Reading an antibody interface with a bacterial antitoxin

An arginine in a loop of this bacterial antitoxin offers a binder a positive charge, hydrogen-bond donors and a flat face to lean against. Here the binder is an antibody Fv, with chains VH and VL. All structures and binding effects described are computed, and none is measured.

Target sequence: MNERITIDANICHGKPVIKGTRVLVANILSALGSGDSIEEILNDYPNITREDIFAAIKFGGQLSRFEELPYEEKVL

Starting Fv: VH: QVQLVQSGAEVKKPGASVKVSCKASGYTFTDYWINWVRQAPGQGLEWMGDIDLEDGDTQYDKKFQGRVTMTRDTSISTAYMELSRLRSDDTAVYYCARDRIPGPIEGGMDVWGQGTTVTVSS VL: DIQMTQSPSFLSASVGDRVTITCRASQGVGNNLAWYQQKPEKAPKRLIYAANRLDSGVPSRFSGSGSGTEFTLTISSLQPEDFATYYCQQDFYSPYTFGQGTKLEIK

Co-folded model of the target and the binder:
Amino acid sequence: MNERITIDANICHGKPVIKGTRVLVANILSALGSGDSIEEILNDYPNITREDIFAAIKFGGQLSRFEELPYEEKVL
Amino acid sequence: QVQLVQSGAEVKKPGASVKVSCKASGYTFTDYWINWVRQAPGQGLEWMGDIDLEDGDTQYDKKFQGRVTMTRDTSISTAYMELSRLRSDDTAVYYCARDRIPGPIEGGMDVWGQGTTVTVSS
Amino acid sequence: DIQMTQSPSFLSASVGDRVTITCRASQGVGNNLAWYQQKPEKAPKRLIYAANRLDSGVPSRFSGSGSGTEFTLTISSLQPEDFATYYCQQDFYSPYTFGQGTKLEIK
């Protein structure tokens, strides 16, 4: 399980977020995909860290392989 | 200019339903969630629920589960809250407020509608 | 549900005073805490989001601090327009509960 990412129905409608925040993993990845730098994202999201951004990237990589583990089945 | 404009005041009898509208302008409607918050006379703020305007997914406080329905029409940038089986203690001002979903710059409810007074009297 | 408790519920103060309002969450909410000001017959207005970030146009005499379960709103020197009711709200875990409010009145 990625310790920096939470999936909970009561947090942001069950979308993956950085643990302890309302920052969607999808929006971090979309910002990077649109060409935003890590520094720009850190400035825009005062409640996350560089390590959280790397966790979001790793999460996206894990999803792109369609693996069940270490990833919880309720993500599906 | 970012703005939420709500429908006008309503007077209802117990057992009836009310549907309040909330029309957004000045921003991209589906970039935000809409929250509904009510305030009974002389009381504090009470969160009722929210709706993800992109896919229509809703969450409700258990207190209102089974009586509240939140919907939206993206073609006219309007959110709706319908409360059924009204009781006298549903008398309140009902607010819509936008919540920044996954944005870099905000949290909490930054823009509020003007409020809609719903009076339930026998 | 996460309960939000404000202290005090009622506060009387003079123009120029320093005022502190506290908000305690029953469970940790990180920095997902907002403060609102509400004047009679008006919609609430957001003052602070993410625990300590001032909203645009909010005077610098307002400040927020705290994280996790304990949060503070401070007004460093009260002005006549600051007499209002103040609410905290956690926006981390639904239902997104409000504190009961703190009514700040002129002494």

Numbering is sequential along each chain. Binder residues carry a VH or VL prefix, and unprefixed residues belong to the target.

At the start, target R22 forms salt bridges with VH D99 and VL D91. CDR-H1 and CDR-H2 meet H13 and K15, CDR-H3 reaches N27, D44 and Y45, and CDR-L3 lies along N10, I11, G20 and T21. Each mutant is made from the running best, initially the starting Fv, and replaces it only if predicted binding improves.

1. What do VH P104Y and VL F92M do together? The mutant is predicted to bind worse. The proline rests against D44 and Y45, while the phenylalanine covers I11, G20 and T21. These rings may fit better than a bulky tyrosine and a flexible methionine, but the mutant cannot be placed reliably, so its contacts are unknown.

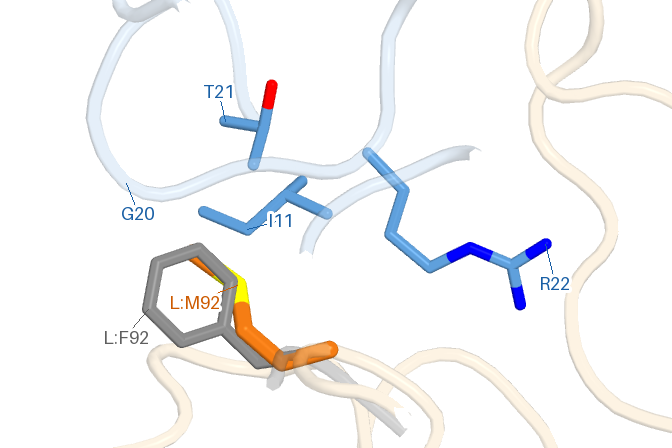
VL F92M near I11, G20, T21 and R22, with the old side chain gray, the new one orange and target residues blue. These views use one predicted model apiece and draw its polar contacts as dashes; the text follows the consensus of the predictions, so the two can differ.

2. How does VH P102G fare with VL R53S? Predicted binding is improved, and both are carried forward. Glycine gives up proline's contact with L24, but its backbone keeps the hydrogen bond to N27 and adds bonds to Y45 and the backbone of R22. Its flexibility and free amide plausibly let CDR-H3 settle closer. The serine loses arginine's contact with P46, and its share of the result cannot be separated.

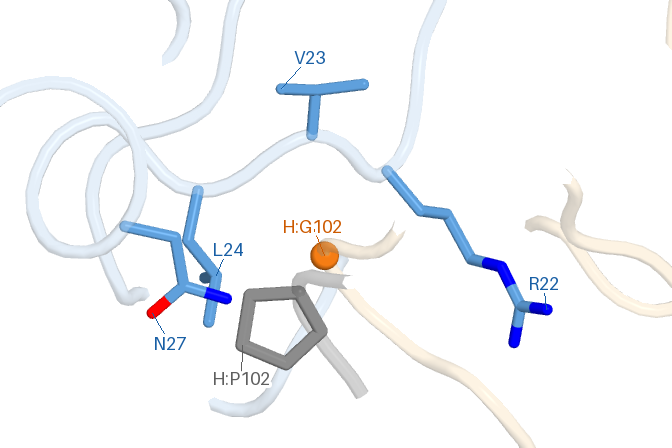
VH P102G beside target R22, V23, L24 and N27.

3. What if VH E106V accompanies VL D91Q? This is a poorer predicted binder. In the running best, VH E106 forms a salt bridge with R22 and hydrogen-bonds to its backbone, whereas valine makes no lasting contact. The glutamine only grazes R22, losing the bond made by the VL D91 backbone. Removing negative charge around the arginine is a likely cost.

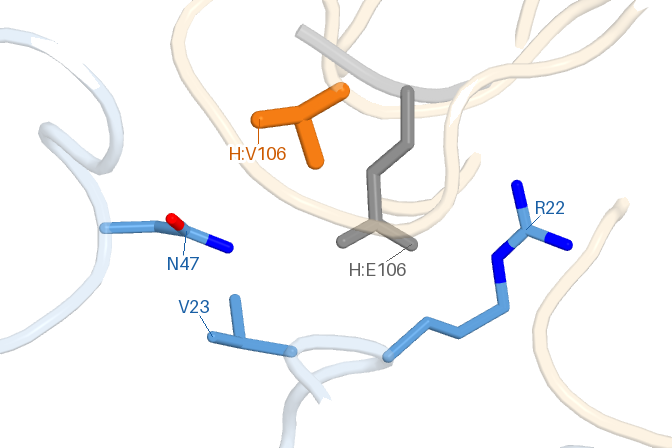
VH E106V with target R22, V23 and N47.

4. Does lengthening two acids, through VH D52E and VL D91E, matter? The mutant is predicted to bind far worse. VL E91 makes a salt bridge with R22, but VH E52 loses the aspartate's bridge to K15. Charge is conserved, which suggests a problem of geometry, since one extra methylene can carry a carboxylate past its partner.

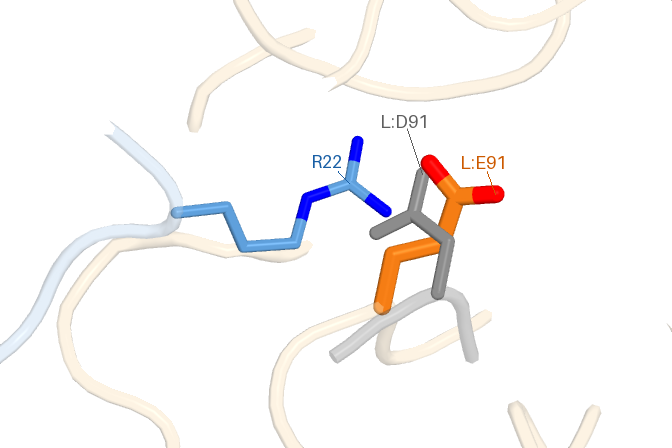
VL D91E next to target R22.

5. What follows from VH W33S and VH G102E? Predicted binding is reduced. The tryptophan spreads across C12, H13 and K15, a surface that serine no longer holds. In CDR-H3, glutamate loses glycine's backbone bonds to R22, N27 and Y45, although VH G103 takes over the bond to N27. Either loss could explain the result.

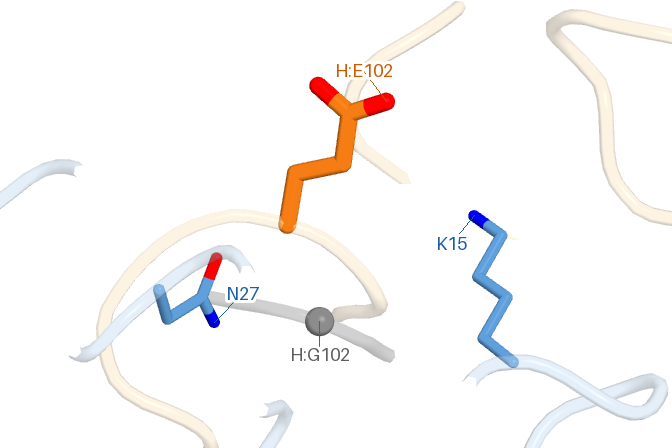
VH G102E near target K15 and N27, with the old binder laid onto the new pose.

6. How do VH D50S and VH D99E compare with the running best? The pair is predicted to be harmful. Serine still hydrogen-bonds to H13 but no longer nestles against it. Glutamate keeps the salt bridge to R22, yet VH I101 and VH G102 lose their hold on that arginine, hinting that the longer acid disturbs its neighbors.

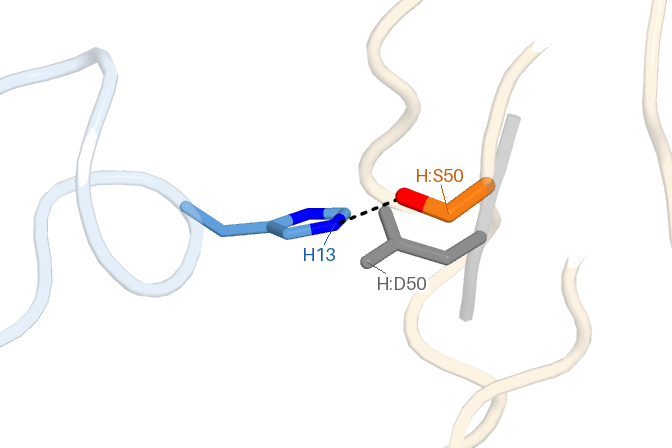
VH D50S next to target H13.

7. What happens with VH I101S and VH P104K, both in CDR-H3? This mutant is predicted to bind worse. Isoleucine lies against C12 and R22, which serine merely brushes. Lysine gains a salt bridge to D44 but gives up proline's contact with Y45. The new charge pair apparently fails to repay the lost nonpolar contact.

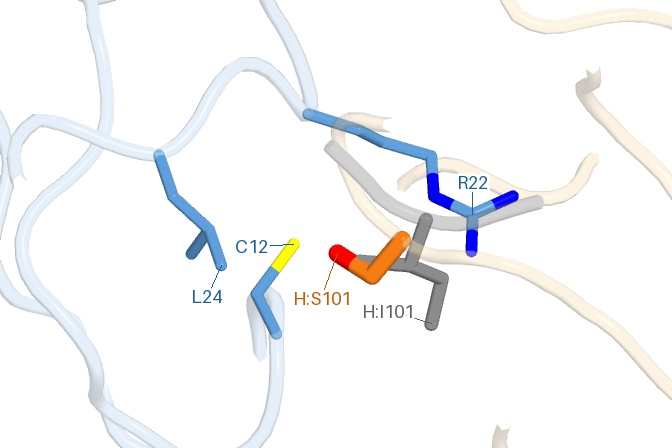
VH I101S among target C12, R22 and L24.

8. Where do VH Q59L and VL G30Y lead? They give a better predicted binder, which becomes the running best. Leucine stays against H13 while dropping glutamine's hydrogen bond to the A9 backbone. In CDR-L1, tyrosine reaches target G20, where glycine has no steady contact. The added surface may help, though neither substitution is tested alone.

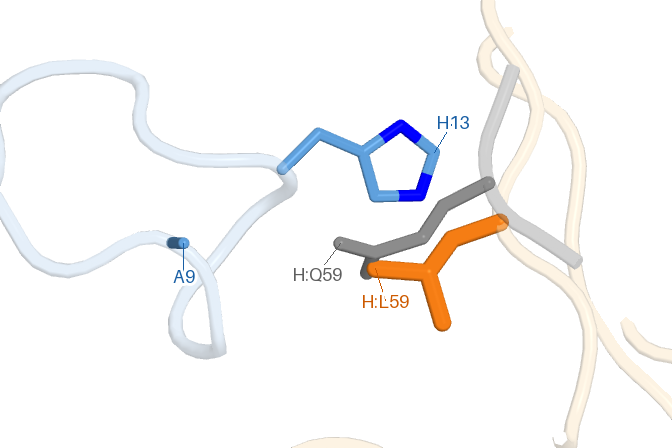
VH Q59L beside target A9 and H13.

9. What is the effect of VH D55L with VL F92Y? Predicted binding is improved, and both join the running best. Tyrosine keeps the ring's contacts with I11, G20 and T21 and adds a hydrogen bond to the G20 backbone. Leucine gives up a salt bridge to K15, but VH D57 forms one instead. That handover may offset the loss while the new hydroxyl supplies a gain.

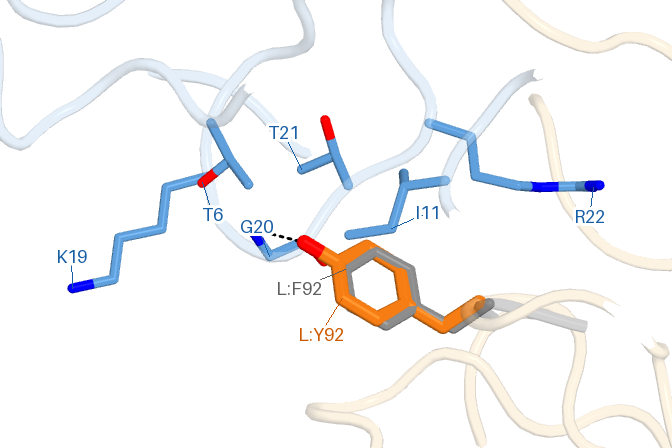
VL F92Y with target T6, I11, K19, G20, T21 and R22.

10. Do VH I51N and VH L59F shift the balance in CDR-H2? Predicted binding is about unchanged, so the running best stays. The isoleucine only skims H13, leaving little to lose when asparagine makes no steady contact. Phenylalanine leans on H13 as leucine does, with no evident reward for its size.

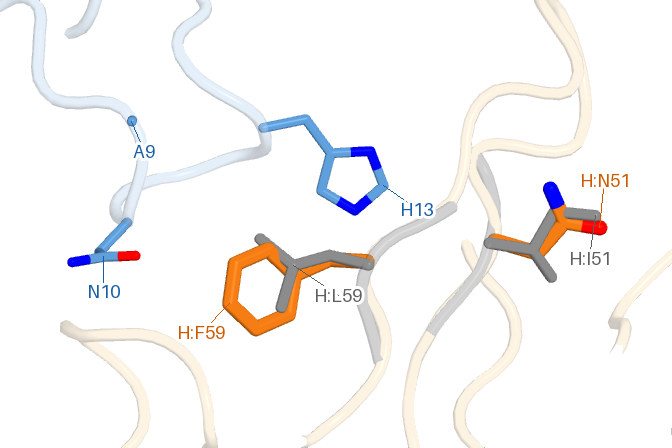
VH L59F and VH I51N near target A9, N10 and H13.

11. What about two threonines, VH D99T and VL S94T? The result is a far poorer predicted binder. VL T94 keeps the backbone pairing with N10 and adds a hydrogen bond there. VH T99, being neutral, cannot keep the salt bridge to R22, which seems the likelier source of the drop.

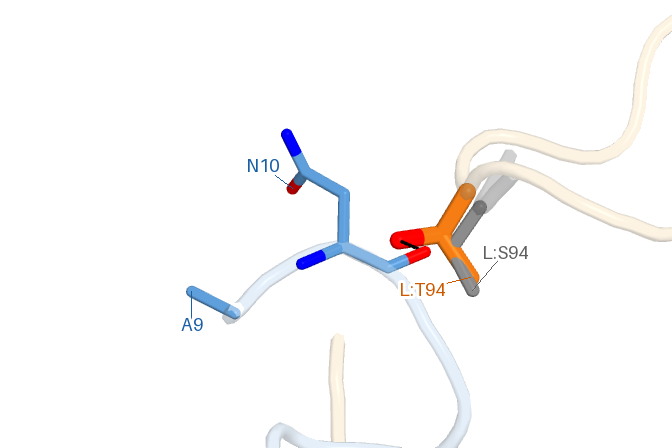
VL S94T beside target A9 and N10.

12. How does the interface take VH W33Y with VH D99E? Predicted binding is sharply reduced. Tyrosine retains H13 but lets go of C12 and K15, and VH D57 loses its bond to H13. Glutamate again preserves the R22 salt bridge while VH I101 comes away, here from both C12 and R22. Similar chemistry seems insufficient where shape matters.

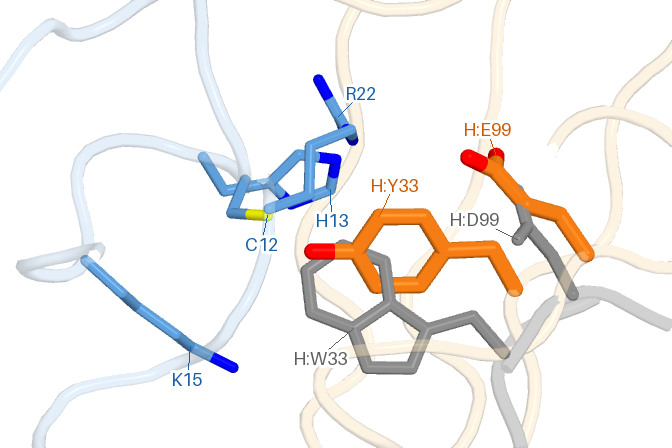
VH W33Y and VH D99E with target C12, H13, K15 and R22.

13. What comes of VH L59S and VL Y96Q? The pair is predicted to be roughly harmless, and is not carried forward. Even serine maintains contact with H13, suggesting a tolerant position. Glutamine loses the tyrosine's hydrogen bond to R22, so not every contact with that arginine appears essential.

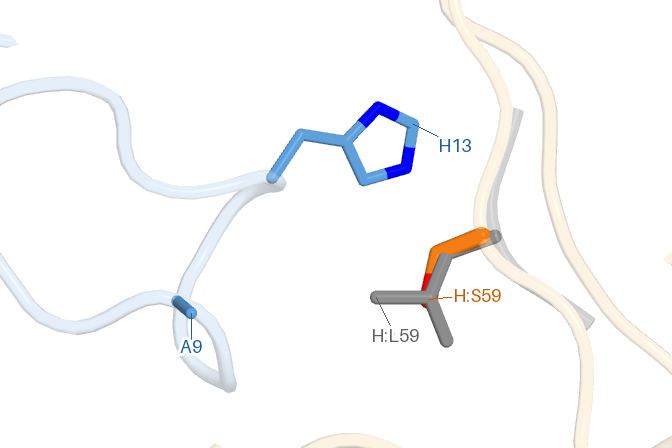
VH L59S near target A9 and H13.

14. How does CDR-H2 respond to VH D57P and VH L59I? The mutant is predicted to bind worse. Isoleucine preserves leucine's contact with H13. Proline, however, replaces neither the aspartate's hydrogen bond to H13 nor its salt bridge to K15. That acid may matter more now that VH L55 offers the lysine no charge.

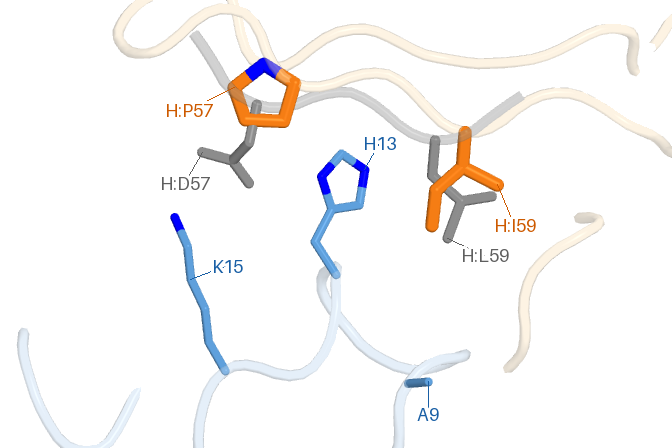
VH L59I and VH D57P beside target A9, H13 and K15.

15. What if VH W33Y is paired with VH D52E? Predicted binding is reduced. The smaller ring again covers only H13, and glutamate again misses the salt bridge to K15. VH D57 also loses its bonds to H13 and K15, which suggests that these binder residues depend on one another for position.

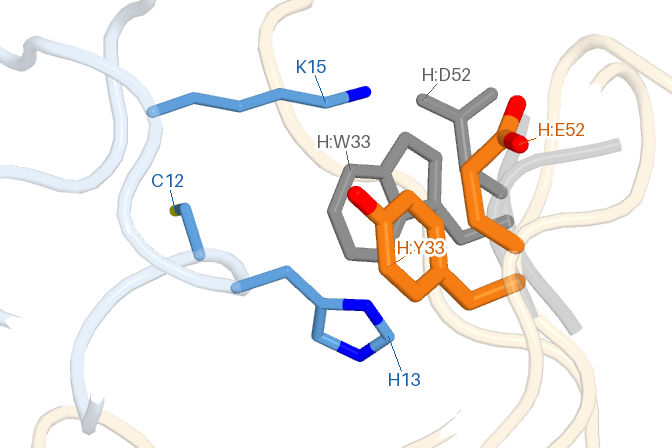
VH W33Y and VH D52E with target C12, H13 and K15.

16. How does VH L59Q fare alongside VH D99E? This is a poorer predicted binder. Glutamine restores the hydrogen bond to the A9 backbone, and glutamate still pairs with R22, but VH I101 loses C12 and R22. Its separation from R22 recurs in every mutant carrying VH D99E, pointing to the longer acid without isolating it.

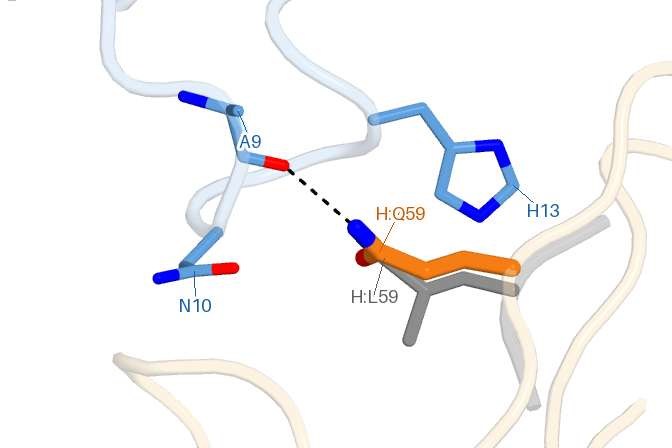
VH L59Q near target A9, N10 and H13.

17. What do VH G102M and VH G103N do to CDR-H3? Together they are predicted to be harmful. Methionine touches N27 but forfeits glycine's backbone bonds to R22 and N27. Asparagine, like the glycine it replaces, makes only glancing contact, and VH P104 loses D44. Side chains here probably obstruct the loop's close approach.

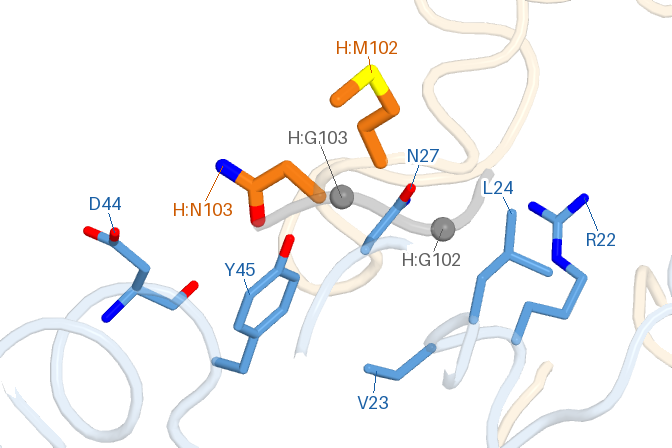
VH G102M and VH G103N with target R22, V23, L24, N27, D44 and Y45.

The overall best is mutant 9, which is predicted to bind far better than the start and has a confidently modelled interface. It carries VH D55L, VH Q59L, VH P102G, VL G30Y, VL R53S and VL F92Y.

Final Fv: VH: QVQLVQSGAEVKKPGASVKVSCKASGYTFTDYWINWVRQAPGQGLEWMGDIDLELGDTLYDKKFQGRVTMTRDTSISTAYMELSRLRSDDTAVYYCARDRIGGPIEGGMDVWGQGTTVTVSS VL: DIQMTQSPSFLSASVGDRVTITCRASQGVYNNLAWYQQKPEKAPKRLIYAANSLDSGVPSRFSGSGSGTEFTLTISSLQPEDFATYYCQQDYYSPYTFGQGTKLEIK

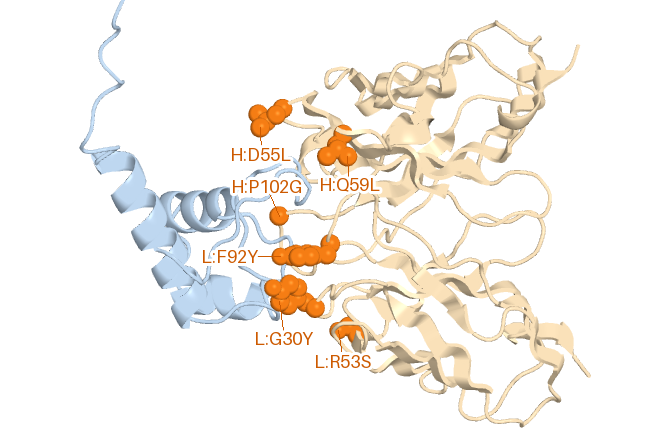
The whole final complex, with the target pale blue, the binder pale orange and side chains that differ from the start as orange spheres.

Because substitutions come in pairs, preferences at single positions remain inferences. Around target R22, the predictions favor well-placed acids: the short aspartates VH D99 and VL D91, together with VH E106. They also favor nonpolar support from VH I101, a glycine at VH 102 whose backbone can bond to the target, and VH P104 against D44 and Y45.

At target C12, H13 and K15, they favor the broad ring of VH W33 with aspartates at VH 50, VH 52 and VH 57. Near target G20, they favor tyrosines at VL 30 and VL 92, while VH 59, beside H13, accepts varied side chains. They argue against lengthening or neutralizing the acids retained at R22 and K15, shrinking the tryptophan or VH I101, and crowding the glycines at VH 102 and VH 103, even when the change brings a new contact.